Designing an antibody Fv against arsenate reductase ArsC

The starting design is an antibody Fv, a pair of heavy and light variable domains, modelled against arsenate reductase ArsC from a Chloroflexota bacterium.

Target: MTAVATAPARILVLCTGNSCRSIMAEALFRELGDGRVVVQSAGSAPAGRINPRTEQVLDEAGIDHGWARSKSMSEFLDRQFDHVITVCDNAAEACPVFPGPAIRTHWSIPDPALATGAEEEQLVVYRSAMADLRGRIADFLARLDG

Starting design: VH: EVQLQESGPSLVKPSQTLSLTCSVTGDLISELGWSWIRKFPGNKLEYMGYIDVLGKIKYHPSLKSRISITRDTSKNQYYLQLNSVTTEDTATYYCARFSGFYWGQGTSVTVSS VL: DIVLTQSPATLSVTPGDSVSLSCRASQSVGYRFHWYQQKSHESPRLLIKYDDILNSGIPSRFSGSGSGTDFTLSINSVETEDFGMYFCQQSKDKLLTFGGGTKLEIK

The predicted pose of the binder on its target:
Amino acid sequence: MTAVATAPARILVLCTGNSCRSIMAEALFRELGDGRVVVQSAGSAPAGRINPRTEQVLDEAGIDHGWARSKSMSEFLDRQFDHVITVCDNAAEACPVFPGPAIRTHWSIPDPALATGAEEEQLVVYRSAMADLRGRIADFLARLDG
Amino acid sequence: EVQLQESGPSLVKPSQTLSLTCSVTGDLISELGWSWIRKFPGNKLEYMGYIDVLGKIKYHPSLKSRISITRDTSKNQYYLQLNSVTTEDTATYYCARFSGFYWGQGTSVTVSS
Amino acid sequence: DIVLTQSPATLSVTPGDSVSLSCRASQSVGYRFHWYQQKSHESPRLLIKYDDILNSGIPSRFSGSGSGTDFTLSINSVETEDFGMYFCQQSKDKLLTFGGGTKLEIK
């Protein structure tokens, strides 16, 4: 099992709160990456807790996130990344900026925490955000392979 | 509204294979994770395993050599096979969305000669 | 494996009493902790999710609290429909586990 010739890609995924979108993305990268990536997520203004609706939609999908916590991007300022991915909506929020050399990617995804209505209606918005991220992450990983 | 319905035999002989089907309505099984949970006589619950949205499978370590969970997205069904059963496998078997936020009605299975 | 230990095993009460059921985890599970009720001849029903969030449709007399390893389900003024089994569950680990249950029965 020595087919992988290169070290895993180092990925940082950023949103504002690190409680919804970037947590979903980190979890999905871990589940889809199969050793091809080492991923972290962080926020510019971390909420300090993962949103329970984010927890629920990851649990509904069977996606492990027991390792996850809401983190400040300041924890990573002395680390090197190959890719920095922002998963915020530029039209509605100020997206974080991370210093240093890295390939920058932006995925405009509305903040599901802004959803209103009954709990089930709000969960639909969270599920939609995760499905969008799953497709983008699958495509991203396919490009790393080739 | 999500509904889960177990089906299969109520009586299985020792050393045979228990095969159960879960039929799901109200959700697409390809979009969620699905599990099998059993309740033994004496009210002990055991999480047997699941299949996640990505198709990855996790089994309880004690069952790993005997269990198989599969799905058929075209029928919106998922399945349990438990090989080489003994009387200790007598239980009520539930299918469940994810960890048990939604449960099927349960099907009672007795393993007896 | 994360072991969940429920106490007491049986709790006998009169309708109208307020009660608390305990569950202790062998290691911290954070907020990833849930409570279920199972009445005779019924499937389990989710009561409390993620430590302290009341599931939709569950009466407000039920509440949950905890701090990573020690969790409590409280029932304020028990009603006759509340008698049955109560199970705790953790979802921190991929290998999910349940507690052994507490039977709530009429005195």
């Amino acid at each position: 099992m020595t087919a992988v010739a290169t070290a895993p890609a180092r990925i940082l995924v950023l949103c504002t709160g690190n409680s919804c979108r970037s947590i979903m993305a980190e979890a999905l990268f871990r589940e889809l990456g199969d050793g091809r990536v080492v991923v972290q997520s962080a926020g510019s203004a971390p909420a300090g807790r993962i949103n329970p609706r984010t927890e629920q939609v990851l649990d509904e999908a069977g996606i492990d996130h027991g390792w996850a916590r809401s983190k400040s991007m300041s924890e990573f300022l002395d680390r090197q990344f190959d890719h920095v991915i922002t998963v915020c909506d530029n039209a509605a929020e100020a997206c974080p900026v991370f210093p240093g050399p890295a390939i920058r990617t932006h995925w405009s995804i509305p903040d599901p925490a802004l959803a209103t209505g009954a709990e089930e209606e709000q969960l639909v918005v969270y599920r939609s955000a995760m499905a969008d991220l799953r497709g983008r992450i699958a495509d991203f990983l396919a490009r790393l392979d080739g | 509204e999500v509904q889960l319905q177990e089906s299969g035999p109520s009586l299985v002989k020792p050393s045979q294979t228990l095969s159960l089907t879960c039929s799901v309505t109200g959700d697409l099984i390809s979009e969620l994770g699905w599990s099998w949970i059993r309740k033994f006589p004496g009210n002990k619950l055991e999480y047997m395993g699941y299949i996640d949205v990505l198709g990855k499978i996790k089994y309880h370590p004690s069952l790993k050599s005997r269990i198989s969970i599969t799905r058929d997205t075209s029928k919106n069904q998922y399945y349990l096979q438990l090989n080489s059963v003994t009387t200790e496998d007598t239980a009520t078997y539930y299918c469940a969305r994810f960890s048990g936020f939604y449960w099927g009605q349960g099907t009672s299975v007795t393993v007896s000669s | 494996d994360i072991v969940l230990t429920q106490s007491p095993a049986t709790l006998s009460v009169t309708p109208g009493d307020s009660v608390s059921l305990s569950c202790r985890a062998s290691q911290s599970v954070g907020y990833r902790f849930h409570w279920y009720q199972q009445k005779s001849h019924e499937s389990p029903r989710l009561l409390i999710k993620y430590d302290d969030i009341l599931n939709s449709g569950i009466p407000s007399r039920f509440s949950g609290s905890g701090s990573g390893t020690d969790f409590t389900l409280s029932i304020n003024s028990v009603e006759t429909e509340d008698f049955g089994m109560y199970f705790c569950q953790q979802s921190k680990d991929k290998l999910l586990t349940f507690g052994g249950g507490t039977k709530l029965e009429i005195k």

Residues are numbered sequentially along each chain, without an antibody numbering scheme. Binder residues are marked heavy or light. All structures are computed, and every change in binding reflects a prediction model's score for the interface, not a measurement.

The Fv sits over an acidic helix of the target, around Glu55 to Ala61, and the loop that follows it. Heavy Gly33 and Val53 make backbone hydrogen bonds to target Glu60 and Ala61, while heavy Leu54 rests against target Leu32, Ile63 and Arg134. Heavy Lys56 and Arg97 pair with target Glu31 and Glu60, and light Arg32 and Lys49 with target Glu55 and Glu119. Each round mutates the parent, meaning the best design so far.

1. Heavy F101L leaves predicted binding about the same, and the parent stays. The phenylalanine in CDR-H3 lies against target Gln56, which the smaller leucine only grazes. This contact appears to contribute little.

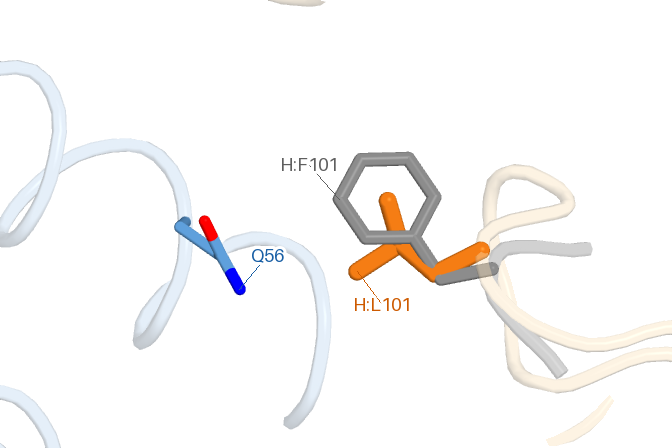
Heavy F101L beside target Gln56, with the old side chain gray, the new one orange and target residues blue. In every panel, a dashed line is a polar contact in that particular model; the text goes by what most predictions agree on, which may be fewer bonds.

2. Heavy F98E with light R32Q gives a far poorer predicted binder, which is discarded. The model cannot place it reliably, so its contacts are unknown. In the parent, heavy Phe98 covers target Asp59 and Glu60, and light Arg32 binds target Glu55 and the backbone of His65 and Gly66. Adding a negative charge and removing a positive one could each be costly on this acidic surface.

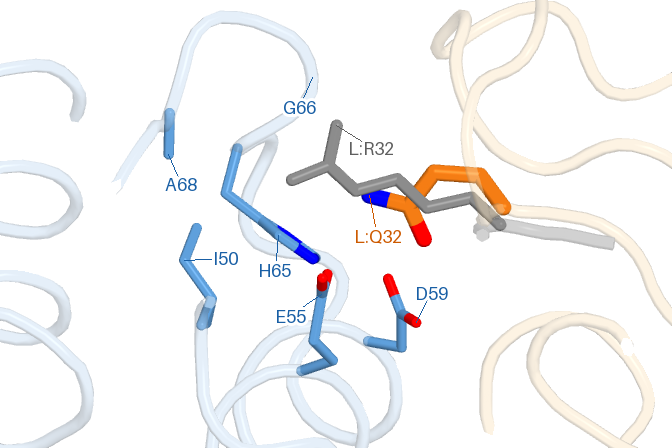
Light R32Q laid onto the parent's pose, with target Glu55, Asp59, His65 and Gly66.

3. Heavy V53I with light Y31N is inferior by the score and is not kept. Heavy Ile53 retains the backbone hydrogen bonds but loses packing on target Ile63. Light Asn31 gives up the tyrosine's contact with target Arg49, and neighbouring light Arg32 switches its salt bridge from target Glu55 to Asp59. Either mutation could be responsible.

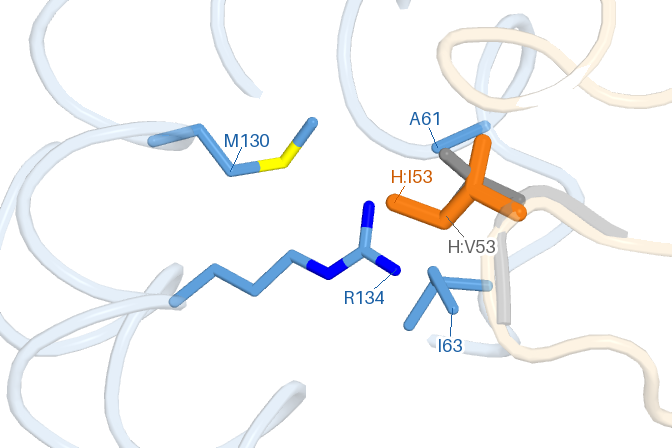
Heavy V53I near target Ala61, Ile63 and Arg134.

4. Light K94R is predicted to improve binding and becomes the parent. The lysine in CDR-L3 only lies against target Asp64, whereas arginine also forms a salt bridge with it. Its longer reach and broad guanidinium group probably make the carboxylate easier to engage.

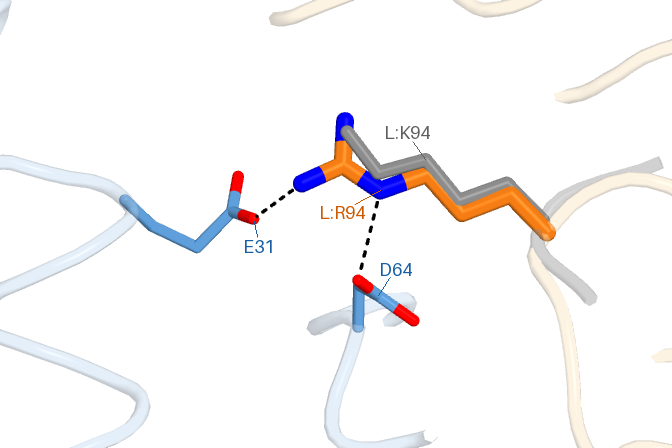
Light K94R with target Glu31 and Asp64.

5. Heavy V53I with heavy F98M yields a better predicted binder, and both mutations are carried forward. Heavy Ile53 makes the same contacts as valine, on target Ala61 and Ile63. Heavy Met98 covers target Glu60 and Gly62 in place of Asp59 and Glu60, leaving heavy Ser99 to meet Asp59. Flexible methionine may fit better here, although neither mutation is tested alone.

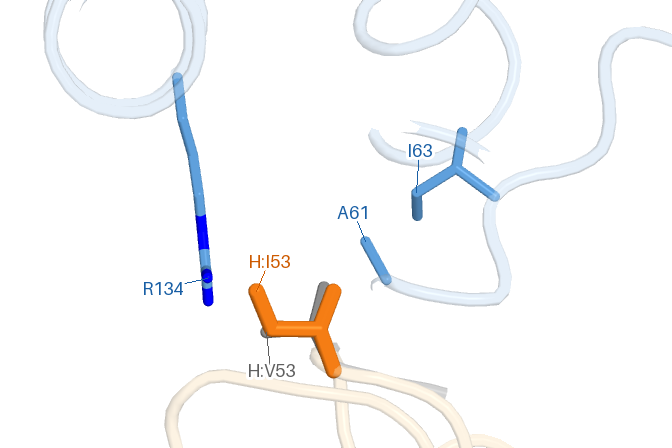
Heavy V53I among target Ala61, Ile63 and Arg134.

6. Heavy K56A with light S91D is predicted to impair binding severely and is dropped. Alanine removes the salt bridge and hydrogen bond to target Glu31. Light Ser91 only skims target Asp59, and aspartate now puts a like charge beside it. Both changes plausibly worsen the match to an acidic target.

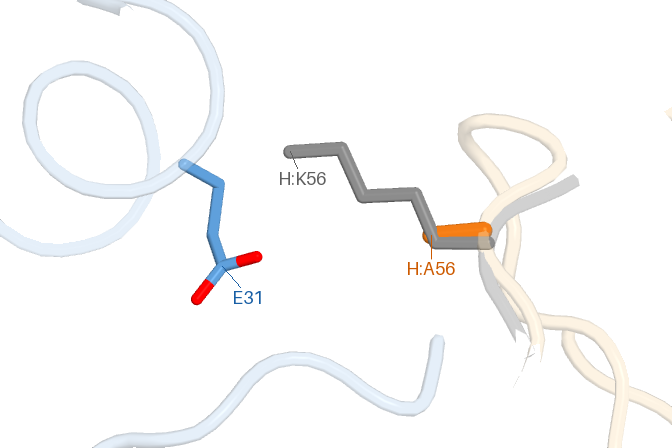
Heavy K56A opposite target Glu31.

7. Heavy L54V is a poorer predicted binder, so leucine stays. From CDR-H2, leucine reaches target Leu32, Ile63 and Arg134, but valine makes only glancing contacts and misses Ile63. Both side chains are hydrophobic, which suggests that this patch needs length as well as nonpolar character.

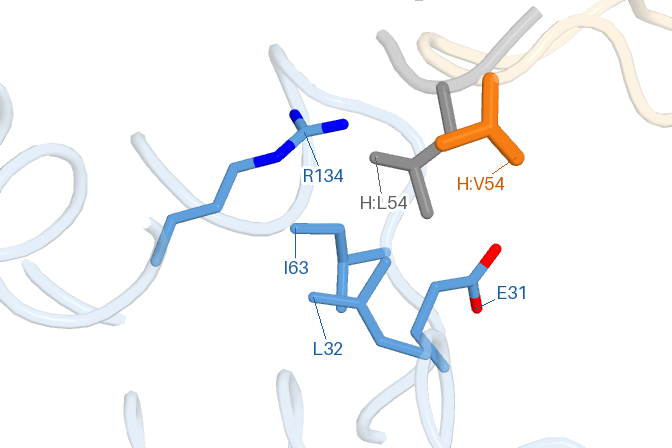
Heavy L54V with target Glu31, Leu32, Ile63 and Arg134.

8. Heavy I53R, heavy R97N and light I53Y together are inferior by the score, and the parent stands. Heavy Arg53 gains a salt bridge to target Glu31, but gives up packing on Ala61 and Ile63 and approaches positively charged Arg134. Heavy Asn97 loses the salt bridge to target Glu60, and the backbone bond from heavy Gly33 also disappears. Light Tyr53 still covers target Pro52. The heavy-chain losses probably outweigh the new charge pairing.

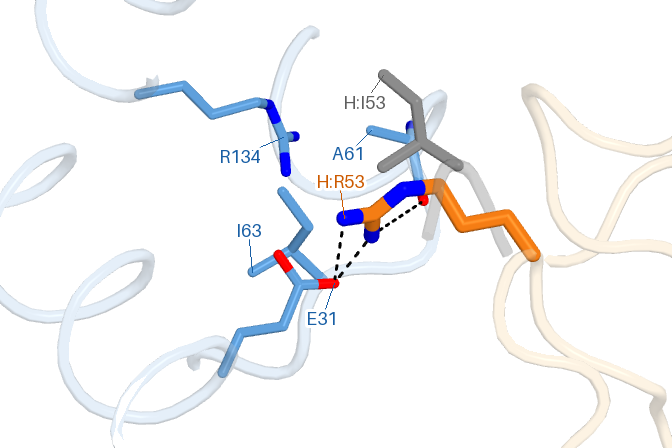
Heavy I53R with target Glu31, Ala61, Ile63 and Arg134.

9. Light R94K, which reverses round 4, is predicted to impair binding, and arginine is retained. In this parent, the arginine forms a salt bridge and a backbone hydrogen bond with target Asp59. Lysine touches target Gly62 and Asp64 and bonds to the Gly62 backbone, but forms no salt bridge. Both rounds suggest that arginine pairs more readily with these aspartates, despite the equal charge.

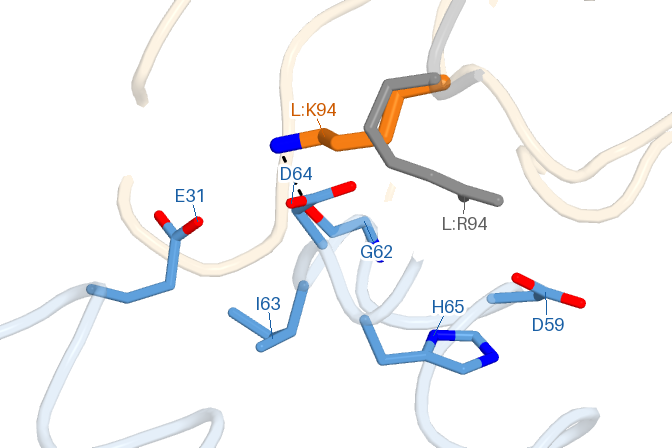
Light R94K among target Asp59, Gly62 and Asp64.

10. Heavy I53W with light R32W is far inferior by the score and is rejected. Heavy Trp53 touches more of the target, adding Leu28, Leu32 and Arg134, but the whole Fv shifts. Light Trp32 hydrogen-bonds to target Glu55, yet loses the salt bridge and the bonds to the His65 and Gly66 backbone. Extra bulk seems a poor exchange for that polar network.

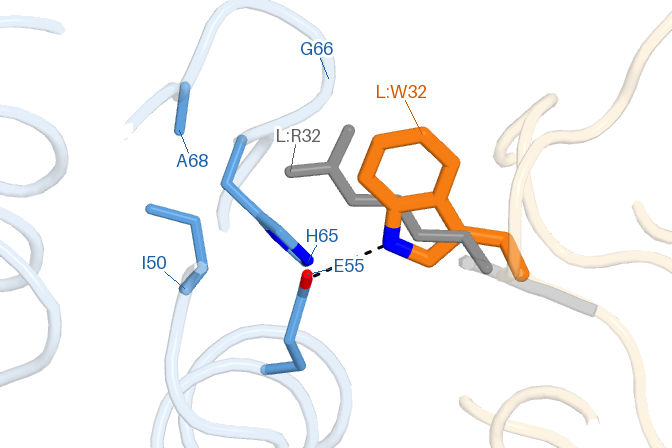
Light R32W with target Glu55, His65 and Gly66.

11. Heavy S99E with light K92Y makes a poorer predicted binder, and neither is adopted. Serine lies against target Asp59, and glutamate extends to Glu60 as well, bringing like charges together. Light Tyr92 loses most of the lysine's contact with target Gly66, and light Arg32 also loses its hold there. Repulsion and weaker loop contacts may both contribute.

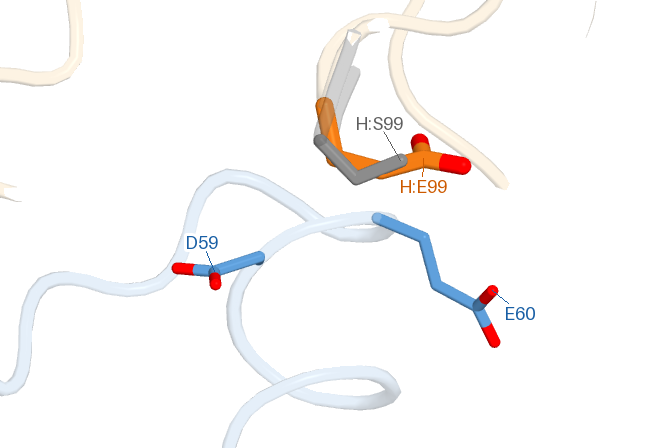
Heavy S99E beside target Asp59 and Glu60.

12. Heavy L54Q, heavy M98H and light Y50F are together predicted to impair binding greatly, leaving the parent unchanged. Polar heavy Gln54 largely withdraws from the target's Leu32 and Ile63 patch, echoing round 7. Heavy His98 trades contact with target Glu60 for Asp59. Light Phe50 keeps its packing but, lacking a hydroxyl, loses hydrogen bonds to target Glu55, Gln56 and Asp59. The costs cannot be separated.

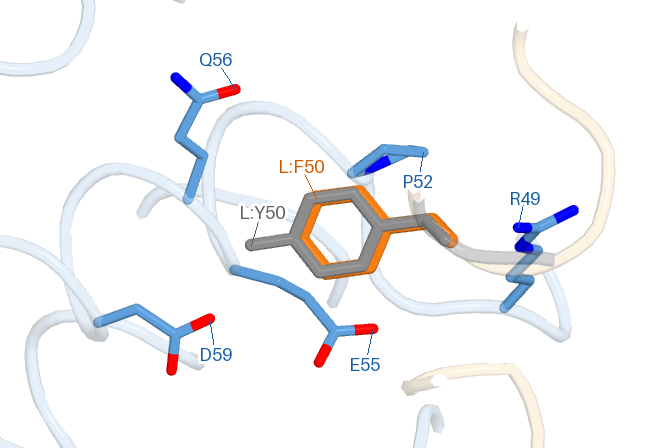
Light Y50F with target Pro52, Glu55, Gln56 and Asp59.

13. Heavy L32F, heavy D52N and light L95P together are superior by the score and form the new parent. Heavy Phe32 keeps the leucine's contact with target Glu60 and also reaches Arg127. Heavy Asn52 replaces a negative charge near target Glu31 with hydrogen bonds to Glu31 and the Gly62 backbone, while heavy Lys56 moves from Glu31 to target Asp34. Light residue 95 has no stable target contact before or after. Relieved repulsion and wider packing are plausible causes, though neither is isolated.

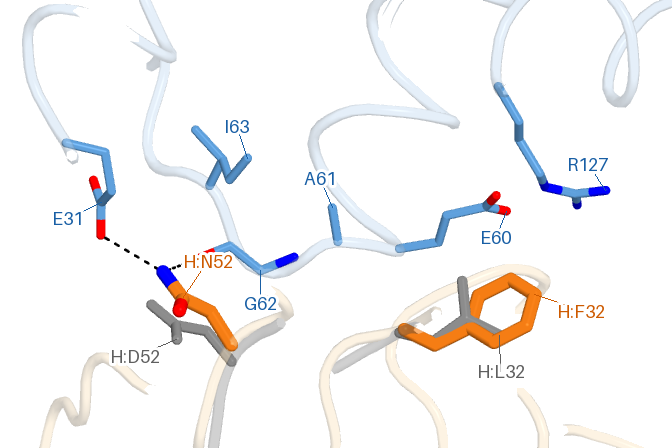
Heavy D52N and L32F with target Glu31, Glu60, Gly62 and Arg127.

14. Heavy Y50V with heavy I53L is about level by the score, so the parent remains. Valine gives up the tyrosine's contact with target Gly62. Leucine keeps the backbone bond to target Ala61 and packs against Arg134 in place of Ile63. New salt bridges, from heavy Lys58 to target Glu31 and Asp64 and from light Arg94 to Asp64, may offset any loss.

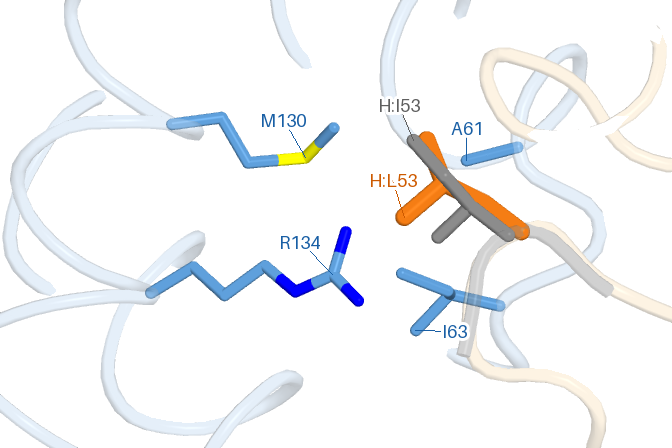
Heavy I53L near target Ala61, Ile63 and Arg134.

15. Heavy S99N, light Y31V and light Y50V leave predicted binding essentially unchanged and are not carried forward. Heavy Asn99 gains a contact with target Glu60, but the valines shed the tyrosines' hydrogen bonds to target Ile50, Glu55, Gln56 and Asp59. The contacts do not explain why this costs so little. Neither tyrosine appears indispensable, which cautions against blaming the missing hydroxyl in round 12.

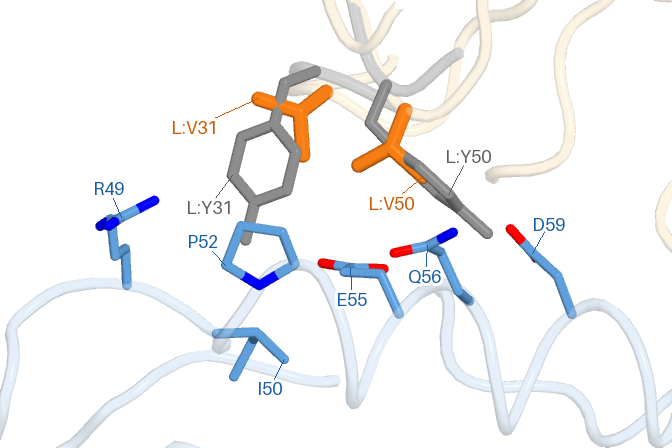
Light Y50V and Y31V with target Arg49, Ile50, Glu55, Gln56 and Asp59.

16. Heavy G33Q with light Y50Q is a poorer predicted binder and is set aside. Heavy Gln33 keeps the backbone bond to target Glu60 and adds contacts with Asp59 and Gly62, but heavy Phe32, Ile53 and Met98 each lose a packing partner. Light Gln50 bonds to target Pro52 and Gln56, leaving Glu55 and Asp59. Since round 15 tolerates losing this tyrosine, crowding at heavy position 33 is a plausible but unproven cause.

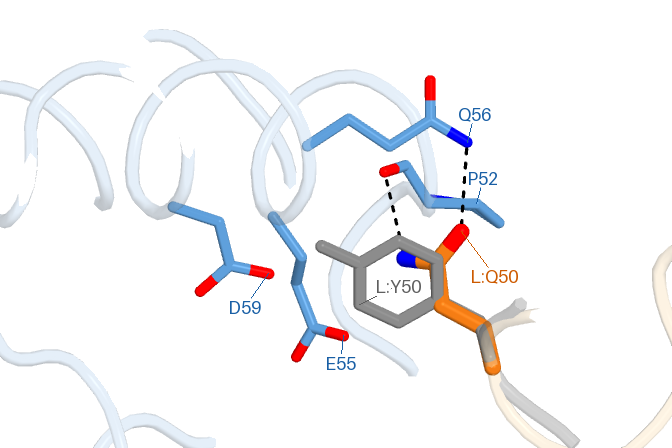
Light Y50Q with target Pro52, Glu55, Gln56 and Asp59.

17. Heavy F32I with light I53N is predicted to impair binding, and the parent is kept. Heavy Ile32 hardly meets target Glu60 and no longer reaches Arg127, while light Asn53 loses the isoleucine's contact with target Pro52. Each mutation removes nonpolar packing, so either may account for the decline.

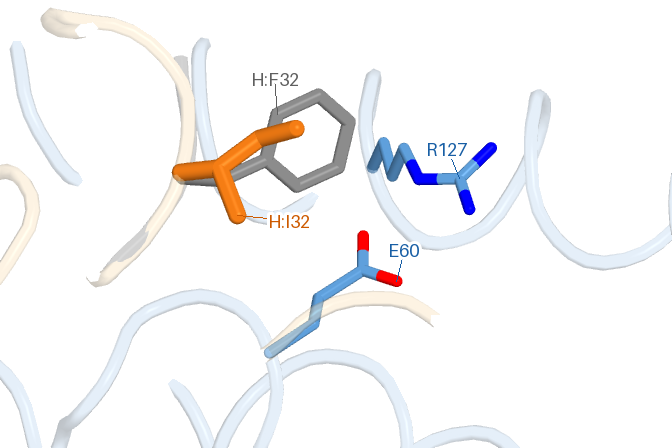
Heavy F32I with target Glu60 and Arg127.

The best design is the parent from round 13, carrying heavy L32F, D52N, V53I and F98M with light K94R and L95P. It is a far better predicted binder than the start, and its interface is modelled with confidence.

Final design: VH: EVQLQESGPSLVKPSQTLSLTCSVTGDLISEFGWSWIRKFPGNKLEYMGYINILGKIKYHPSLKSRISITRDTSKNQYYLQLNSVTTEDTATYYCARMSGFYWGQGTSVTVSS VL: DIVLTQSPATLSVTPGDSVSLSCRASQSVGYRFHWYQQKSHESPRLLIKYDDILNSGIPSRFSGSGSGTDFTLSINSVETEDFGMYFCQQSKDRPLTFGGGTKLEIK

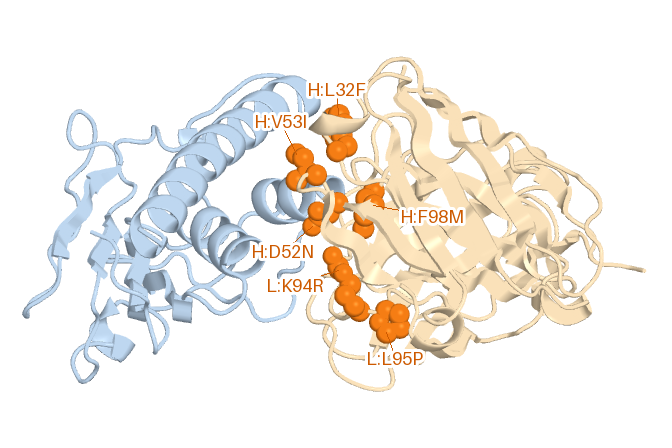
The final complex, with the target pale blue, the binder pale orange and side chains that differ from the start as orange spheres.

Against this target, the predictions favor positive or neutral side chains facing the acidic residues. The clearest case is arginine over lysine at light 94, near target Asp59 and Asp64. Evidence from combined mutations also supports light Arg32 at target Glu55 and the His65–Gly66 backbone, heavy Lys56 near target Glu31 and Asp34, and neutral heavy Asn52 beside Glu31.

They also favor well-fitted nonpolar packing, most clearly from heavy Leu54 at target Leu32 and Arg134. The best design adds a medium aliphatic residue at heavy 53 over target Ala61, phenylalanine at heavy 32 reaching Arg127, and methionine at heavy 98 over Glu60 and Gly62. Heavy Gly33 lies close against the target backbone. Heavy 50 and 101 and light 31 and 50 accept at least some smaller hydrophobic replacements.

The changes to avoid, by these predictions, are new carboxylates near target Asp59 and Glu60, loss of light Arg32, a shorter or polar residue at heavy 54, and bulky or charged residues at heavy 53.